# Substitutions in a minibinder against a NUDIX domain protein

The target is a NUDIX domain-containing protein from Cyanophyceae.

Target sequence: MPKITCGVFLMTKQGIFLVLKKSKNGEYDIPKGQMEEEHNNDELKCALDELKQETGILPNEIELDEDFRYEYNDPDGTKVIFLGWLDEEREIKLSSEHKDYKWKKWNPPHNIRKGWLNSLLEELDKYLN

Starting binder sequence: SEAAAYVKSLREHPQFTMPPALTIYRRRLREAGLSVKNSREKFAKLMPKMSDEELAELYREYLEWRKERRAAQ

This is the structural model for those sequences.
């Protein structure tokens, strides 16, 4: 059974976005996590639960962009990423899974991490223009 | 006013400032039984044709919606 990972690319209304840095290997990341039975195949619930767990940001503090859903498929599983809008940057309360975070200015093209993340950034560039 | 400042910002820098007005536009589409598919693109084409007062009203409605949503949590 293929794995599904759901996450939120978090953008502020000032045009800056959140990236995380994994504790394990220092790779750049965004808030995301694996779909579990309690999510009942609800991709949005999974994405929002992981956002809260990884950053402390509550669902009612963001507005999901209903027109944007990014899907990335590879043999190990599928990533589903939504775009979330936050009023302004804030201090992030990291879980143990991440060792650092940064708010970055939106200024495409971005080259942050090969694979799904750079692909997501390219799709966001198209969508936001 | 706050709404007037928002409208100015929306016209000058829509890329990141559209979400408040777009939120209400989507709500209006749902209330009318209409699809919200591609609503950002549709709104981006529509908003230049809207008056400042029409856009300001979207923002005032957004502030009320946001206040209610956050109070419910």
């Amino acid at each position: 059974m293929p794995k599904i990972t759901c996450g939120v690319f978090l953008m502020t209304k000032q045009g800056i976005f959140l990236v995380l840095k994994k504790s394990k290997n220092g790779e750049y990341d965004i808030p995301k996590g694996q779909m579990e039975e309690e999510h009942n195949n609800d991709e949005l619930k999974c994405a929002l639960d992981e956002l809260k767990q990884e950053t402390g940001i509550l669902p009612n503090e963001i507005e999901l962009d209903e027109d944007f859903r990014y899907e990335y498929n590879d043999p190990d599983g599928t990533k589903v990423i939504f775009l979330g809008w936050l009023d302004e940057e804030r201090e992030i309360k990291l879980s143990s899974e991440h060792k650092d975070y940064k708010w970055k200015k939106w200024n495409p093209p971005h080259n942050i991490r090969k694979g799904w993340l750079n692909s997501l950034l390219e799709e966001l560039d198209k969508y936001l223009n | 006013s706050e709404a007037a400042a928002y409208v100015k910002s929306l016209r000058e820098h829509p890329q990141f400032t559209m979400p408040p007005a777009l939120t209400i536009y989507r709500r209006r589409l749902r209330e009318a039984g209409l699809s919200v598919k591609n609503s950002r693109e549709k709104f981006a084409k529509l908003m230049p044709k809207m008056s400042d007062e029409e856009l300001a009203e979207l923002y005032r409605e957004y502030l009320e919606w946001r206040k209610e949503r956050r109070a419910a949590q």

All structures and binding effects described here are computed predictions rather than measurements.

## Trial 1: F16S+R70K

Q: In the starting design, our first baseline, binder loop residue F16 nestles among target M11, K13, Q14, G15, W85 and W106. Binder R70 hydrogen-bonds to the target's N60 backbone and forms a salt bridge with its D87. What does F16S+R70K do?

A: It is predicted to impair binding severely, leaving no reliable pose. Serine probably cannot replace the ring's packing, though either substitution could contribute.

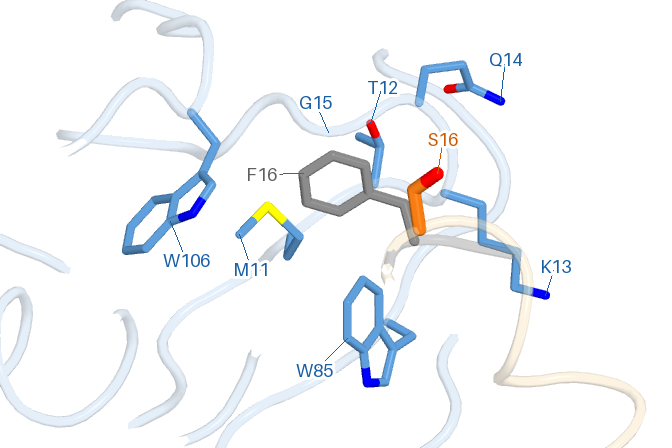
F16S overlaid on the baseline pose, with the old side chain gray, the new one orange and target residues, including M11, W85 and W106, blue. Throughout, dashed lines are the polar contacts of just the one model drawn; the text follows the consensus of the predictions, so the two can differ.

## Trial 2: R30E+R69L

Q: Binder R30 pairs with target E66, while binder R69 hydrogen-bonds to the target backbone at P59, N60 and I62. How does R30E+R69L fare?

A: Predicted binding is greatly impaired. E30 faces the equally negative E66, and leucine cannot make arginine's hydrogen bonds. Together these likely outweigh new contacts between binder T23 and target E63.

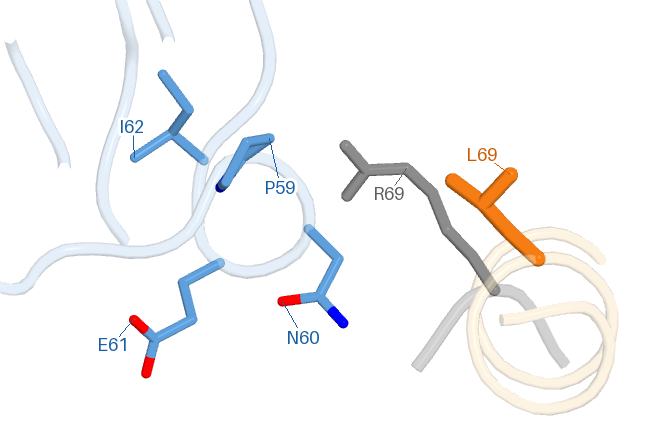
R69L beside target P59, N60, E61 and I62.

## Trial 3: F16L

Q: What if binder F16, lying against target W85 and W106, becomes leucine?

A: This is predicted to impair binding sharply, and the binder's placement becomes uncertain. Leucine is also hydrophobic, so the site seems to need the ring's size or flat shape.

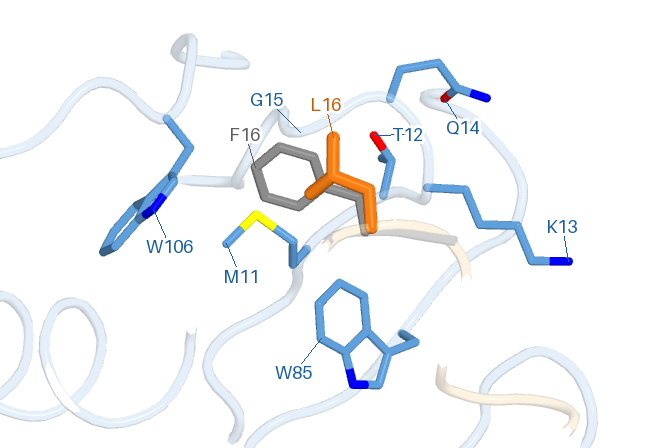
F16L near target M11, W85 and W106.

## Trial 4: S39R+Y62K

Q: Binder S39 hydrogen-bonds to target D67, and binder Y62 to target K13 and E63. What follows from S39R+Y62K?

A: A large impairment of binding is predicted, with no dependable complex. Arginine may crowd serine's space, and lysine may repel K13, but their effects cannot be separated.

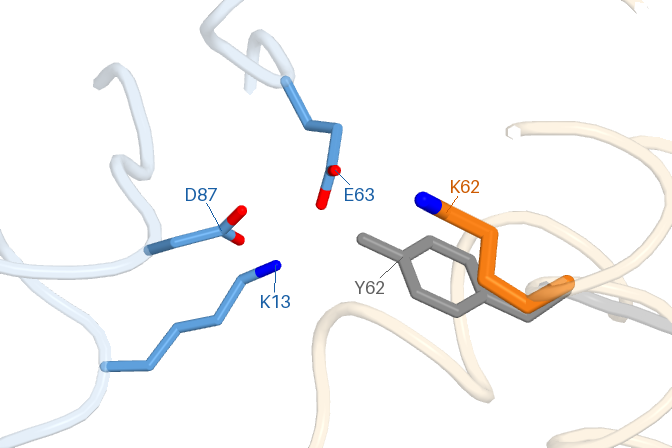
Y62K overlaid on the baseline pose near target K13, E63 and D87.

## Trial 5: P19Q+R26P

Q: In binder helix 2, P19 rests on target W85, and R26 forms salt bridges with target D65 and D67. What happens with P19Q+R26P?

A: The pair is predicted to impair binding. Q19 keeps the packing and adds a hydrogen bond to W85, but P26 loses touch, and binder R30's salt bridge also goes. Proline removes a charge and may distort the helix.

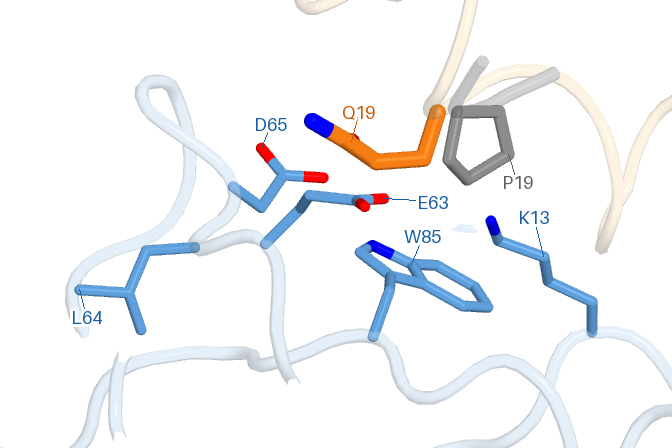
P19Q near target E63, D65 and W85.

## Trial 6: T23V

Q: Binder T23, in helix 2, only grazes target E63. What does valine do here?

A: T23V is predicted to improve binding and joins the baseline. V23 sits against E63. Exchanging a hydroxyl for a methyl plausibly suits the nonpolar stem of that glutamate.

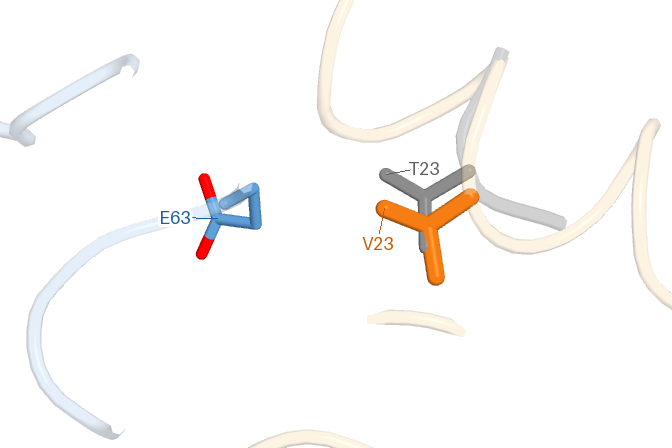
T23V beside target E63.

## Trial 7: H13N

Q: Binder loop residue H13 makes no lasting target contact. What is the effect of H13N?

A: Predicted binding is essentially unchanged, and the baseline keeps histidine. Asparagine also stays clear of the target, which probably explains the indifference.

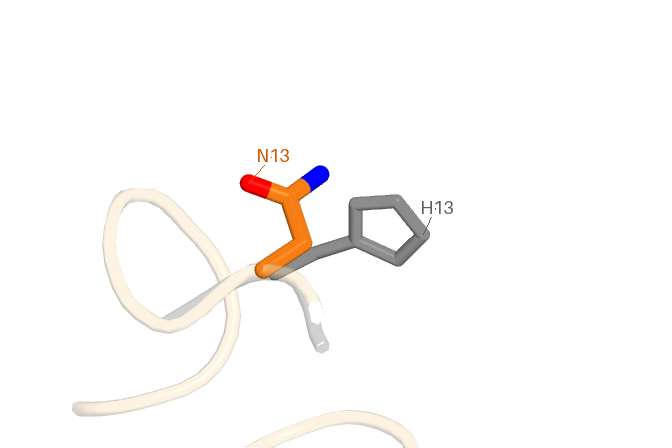
H13N, with no target residue close enough to show.

## Trial 8: W65R

Q: Binder W65, in helix 4, leans on target E63. How does arginine compare?

A: W65R is predicted to impair binding. Despite their opposite charges, R65 does not settle against E63. Binder R69 pairs with it instead, while hydrogen bonds to target K13, P59 and D67 disappear. The broad tryptophan ring may help seat the helix.

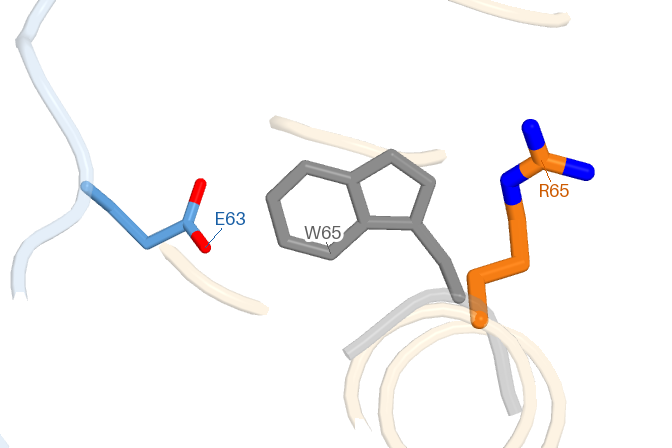
W65R beside target E63.

## Trial 9: L10A+W65R

Q: Binder L10, in helix 1, has no regular target partner, whereas W65 touches target E63. What comes of L10A+W65R?

A: Modelled binding is severely impaired, and no trustworthy pose emerges. The drop exceeds that of W65R alone, suggesting that L10A carries its own cost.

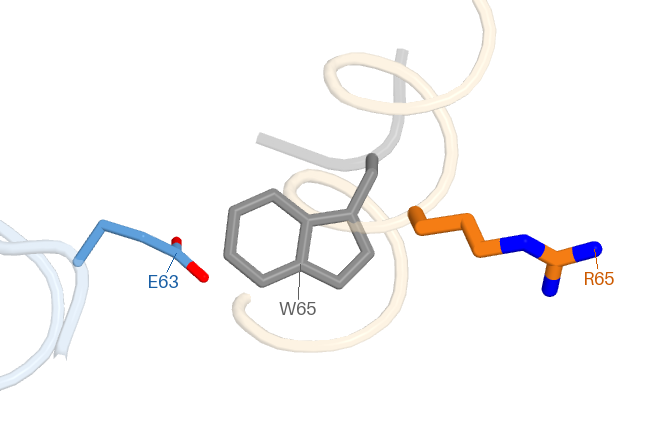
W65R, from L10A+W65R, beside target E63.

## Trial 10: F16I+V36R

Q: Binder F16 occupies the patch around target W85 and W106, while binder V36 just brushes target E66 and D67. What about F16I+V36R?

A: The combination is predicted to impair binding heavily, with no convincing placement. Isoleucine, like leucine, may be a poor stand-in for the ring, although V36R's share is unknown.

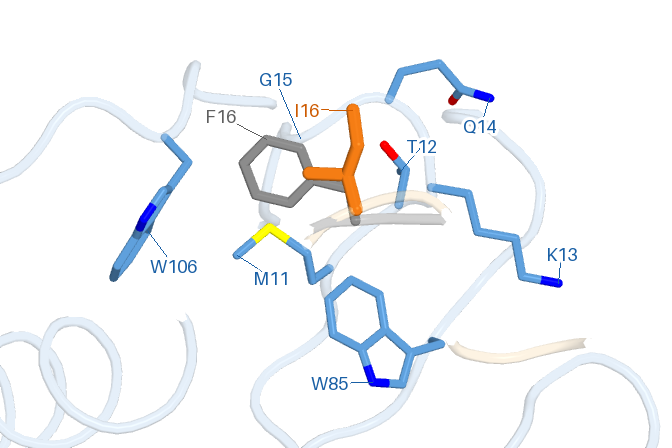
F16I overlaid on the baseline pose near target M11, W85 and W106.

## Trial 11: Q15P+N38G

Q: In the binder's loops, Q15 hydrogen-bonds to the backbone of target L128, and N38 makes a backbone hydrogen bond with target D67. Where does Q15P+N38G lead?

A: It greatly impairs predicted binding and leaves the pose unresolved. Proline lacks glutamine's hydrogen-bonding side chain, and glycine may loosen its loop.

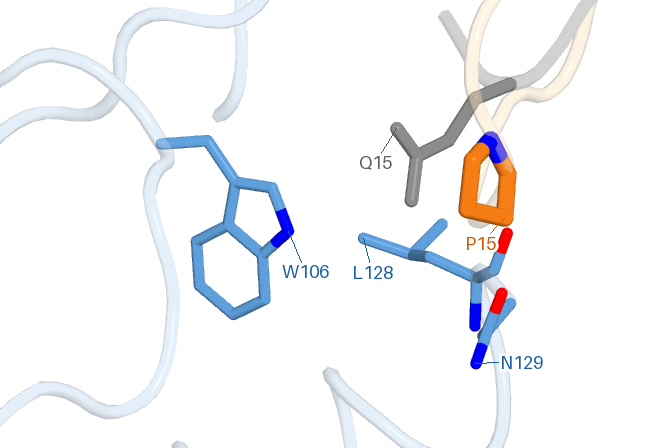
Q15P overlaid on the baseline pose near target W106, L128 and N129.

## Trial 12: R40M+R70E

Q: Binder R40 makes a backbone hydrogen bond with target D67 and lies along target Y127 and L128. Binder R70 pairs with target D87. How does R40M+R70E perform?

A: Computed binding is sharply impaired, without a credible pose. Both positive charges are lost near acidic target residues, and E70 might repel D87.

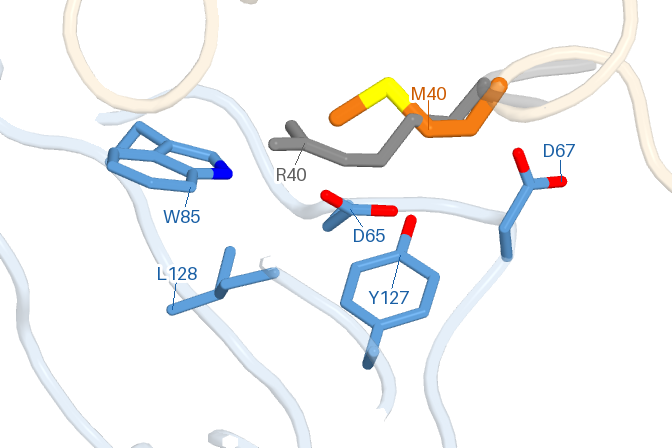
R40M overlaid on the baseline pose near target D67, Y127 and L128.

## Trial 13: L10A

Q: Binder L10 has no persistent contact with the target. What does L10A do alone?

A: It is predicted to impair binding severely. Alanine has no such contact either, so the interface offers no explanation. Leucine may support the binder's own fold.

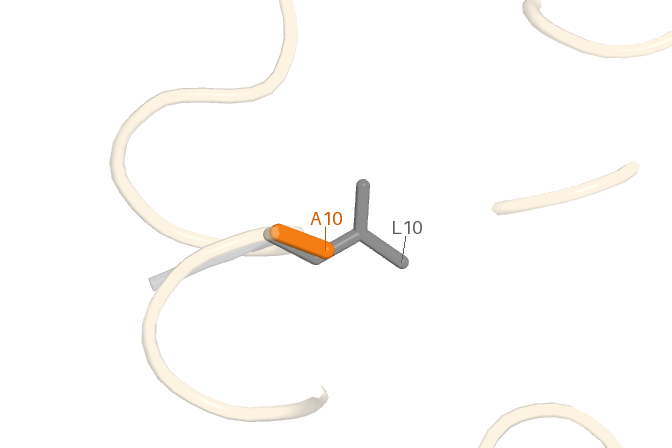
L10A, with no target residue near enough to draw.

## Trial 14: P19D+R70F

Q: Binder P19 touches target W85, and binder R70 engages target N60 and D87. What results from P19D+R70F?

A: Predicted binding is heavily impaired. D19 still meets W85 but sits near the target's acidic E63 and D65, while F70 merely skims N60. Contacts from binder Q15, V23 and N38 also vanish. Repulsion and the missing salt bridge may both contribute.

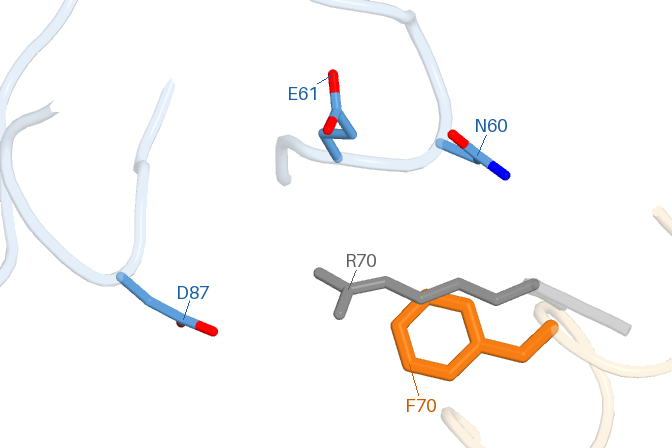
R70F near target N60, E61 and D87.

## Trial 15: R40L

Q: Binder R40, in helix 3, contacts target D67, Y127 and L128. What if it becomes leucine?

A: R40L is predicted to impair binding greatly, and no clear docking arrangement remains. Hydrophobicity alone appears insufficient, so arginine's reach or charge probably matters.

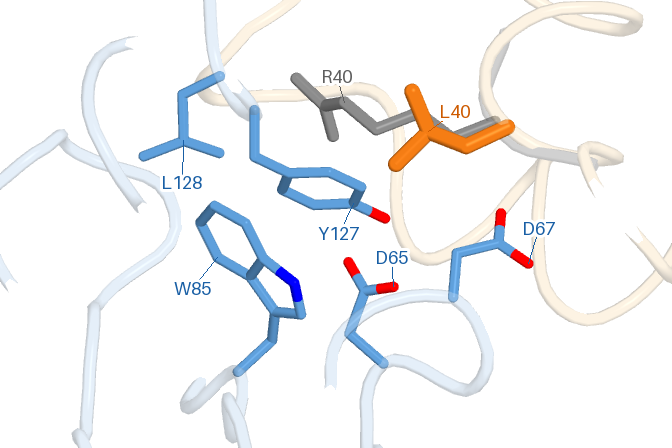
R40L overlaid on the baseline pose near target D67, Y127 and L128.

## Trial 16: R70H

Q: Binder R70, in helix 4, reaches both target D87 and the target's N60 backbone. How does histidine fare?

A: R70H is predicted to impair binding. H70 keeps the backbone hydrogen bond but loses the salt bridge, probably because it is shorter and mostly uncharged. A new bridge from binder R69 to target E63 apparently does not compensate.

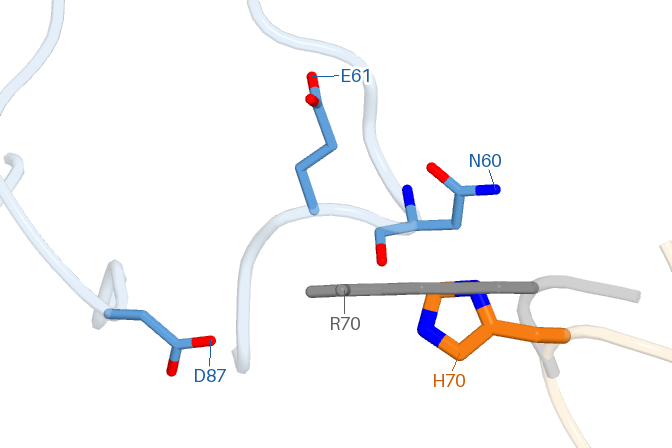
R70H near target N60, E61 and D87.

## Trial 17: P20A+R66K

Q: Binder P20 touches target K13, and binder R66 pairs with target D87 while lying near the positive K13. What does P20A+R66K bring?

A: The pair is predicted to improve binding and enters the baseline. A20 loses the K13 contact and K66 keeps arginine's neighbours, so these contacts do not explain the gain. Alanine may suit helix 2 better, but neither substitution is tested alone.

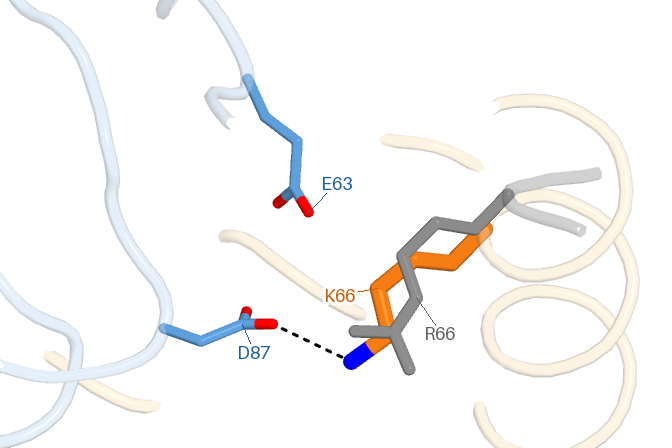
R66K near target E63 and D87.

## T23V+P20A+R66K

The best design overall carries T23V+P20A+R66K, which together are predicted to improve binding greatly over the start, with a confidently modelled interface.

Final binder sequence: SEAAAYVKSLREHPQFTMPAALVIYRRRLREAGLSVKNSREKFAKLMPKMSDEELAELYREYLEWKKERRAAQ

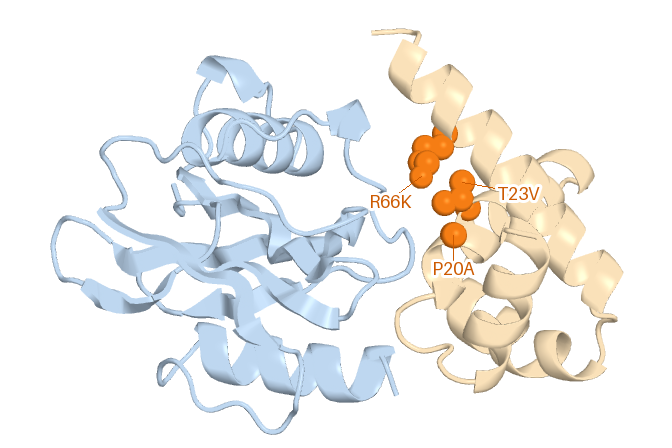
The final complex, with the target pale blue, the binder pale orange and the side chains changed by P20A, T23V and R66K as orange spheres.

## What this target wants from a binder

The predictions favor an aromatic ring at binder position 16, against target M11, W85 and W106. Around target E63, they favor packing from binder V23 and W65, alongside a hydrogen-bonding Y62.

They also favor long, positive side chains: binder R40 by target D67, Y127 and L128, and binder R70 reaching target D87, which lysine at binder position 66 also engages. Binder R26 and R30 meet the target's acidic D65–D67 stretch, a small polar S39 bonds to target D67, and Q15 and R69 hold the target backbone, though the evidence for these comes only from paired substitutions.

The predictions argue against aliphatic replacements for binder F16 or R40, arginine at 65, and trimming L10. More tentatively, they disfavor acidic residues facing the target's acidic patches and proline in the middle of helix 2.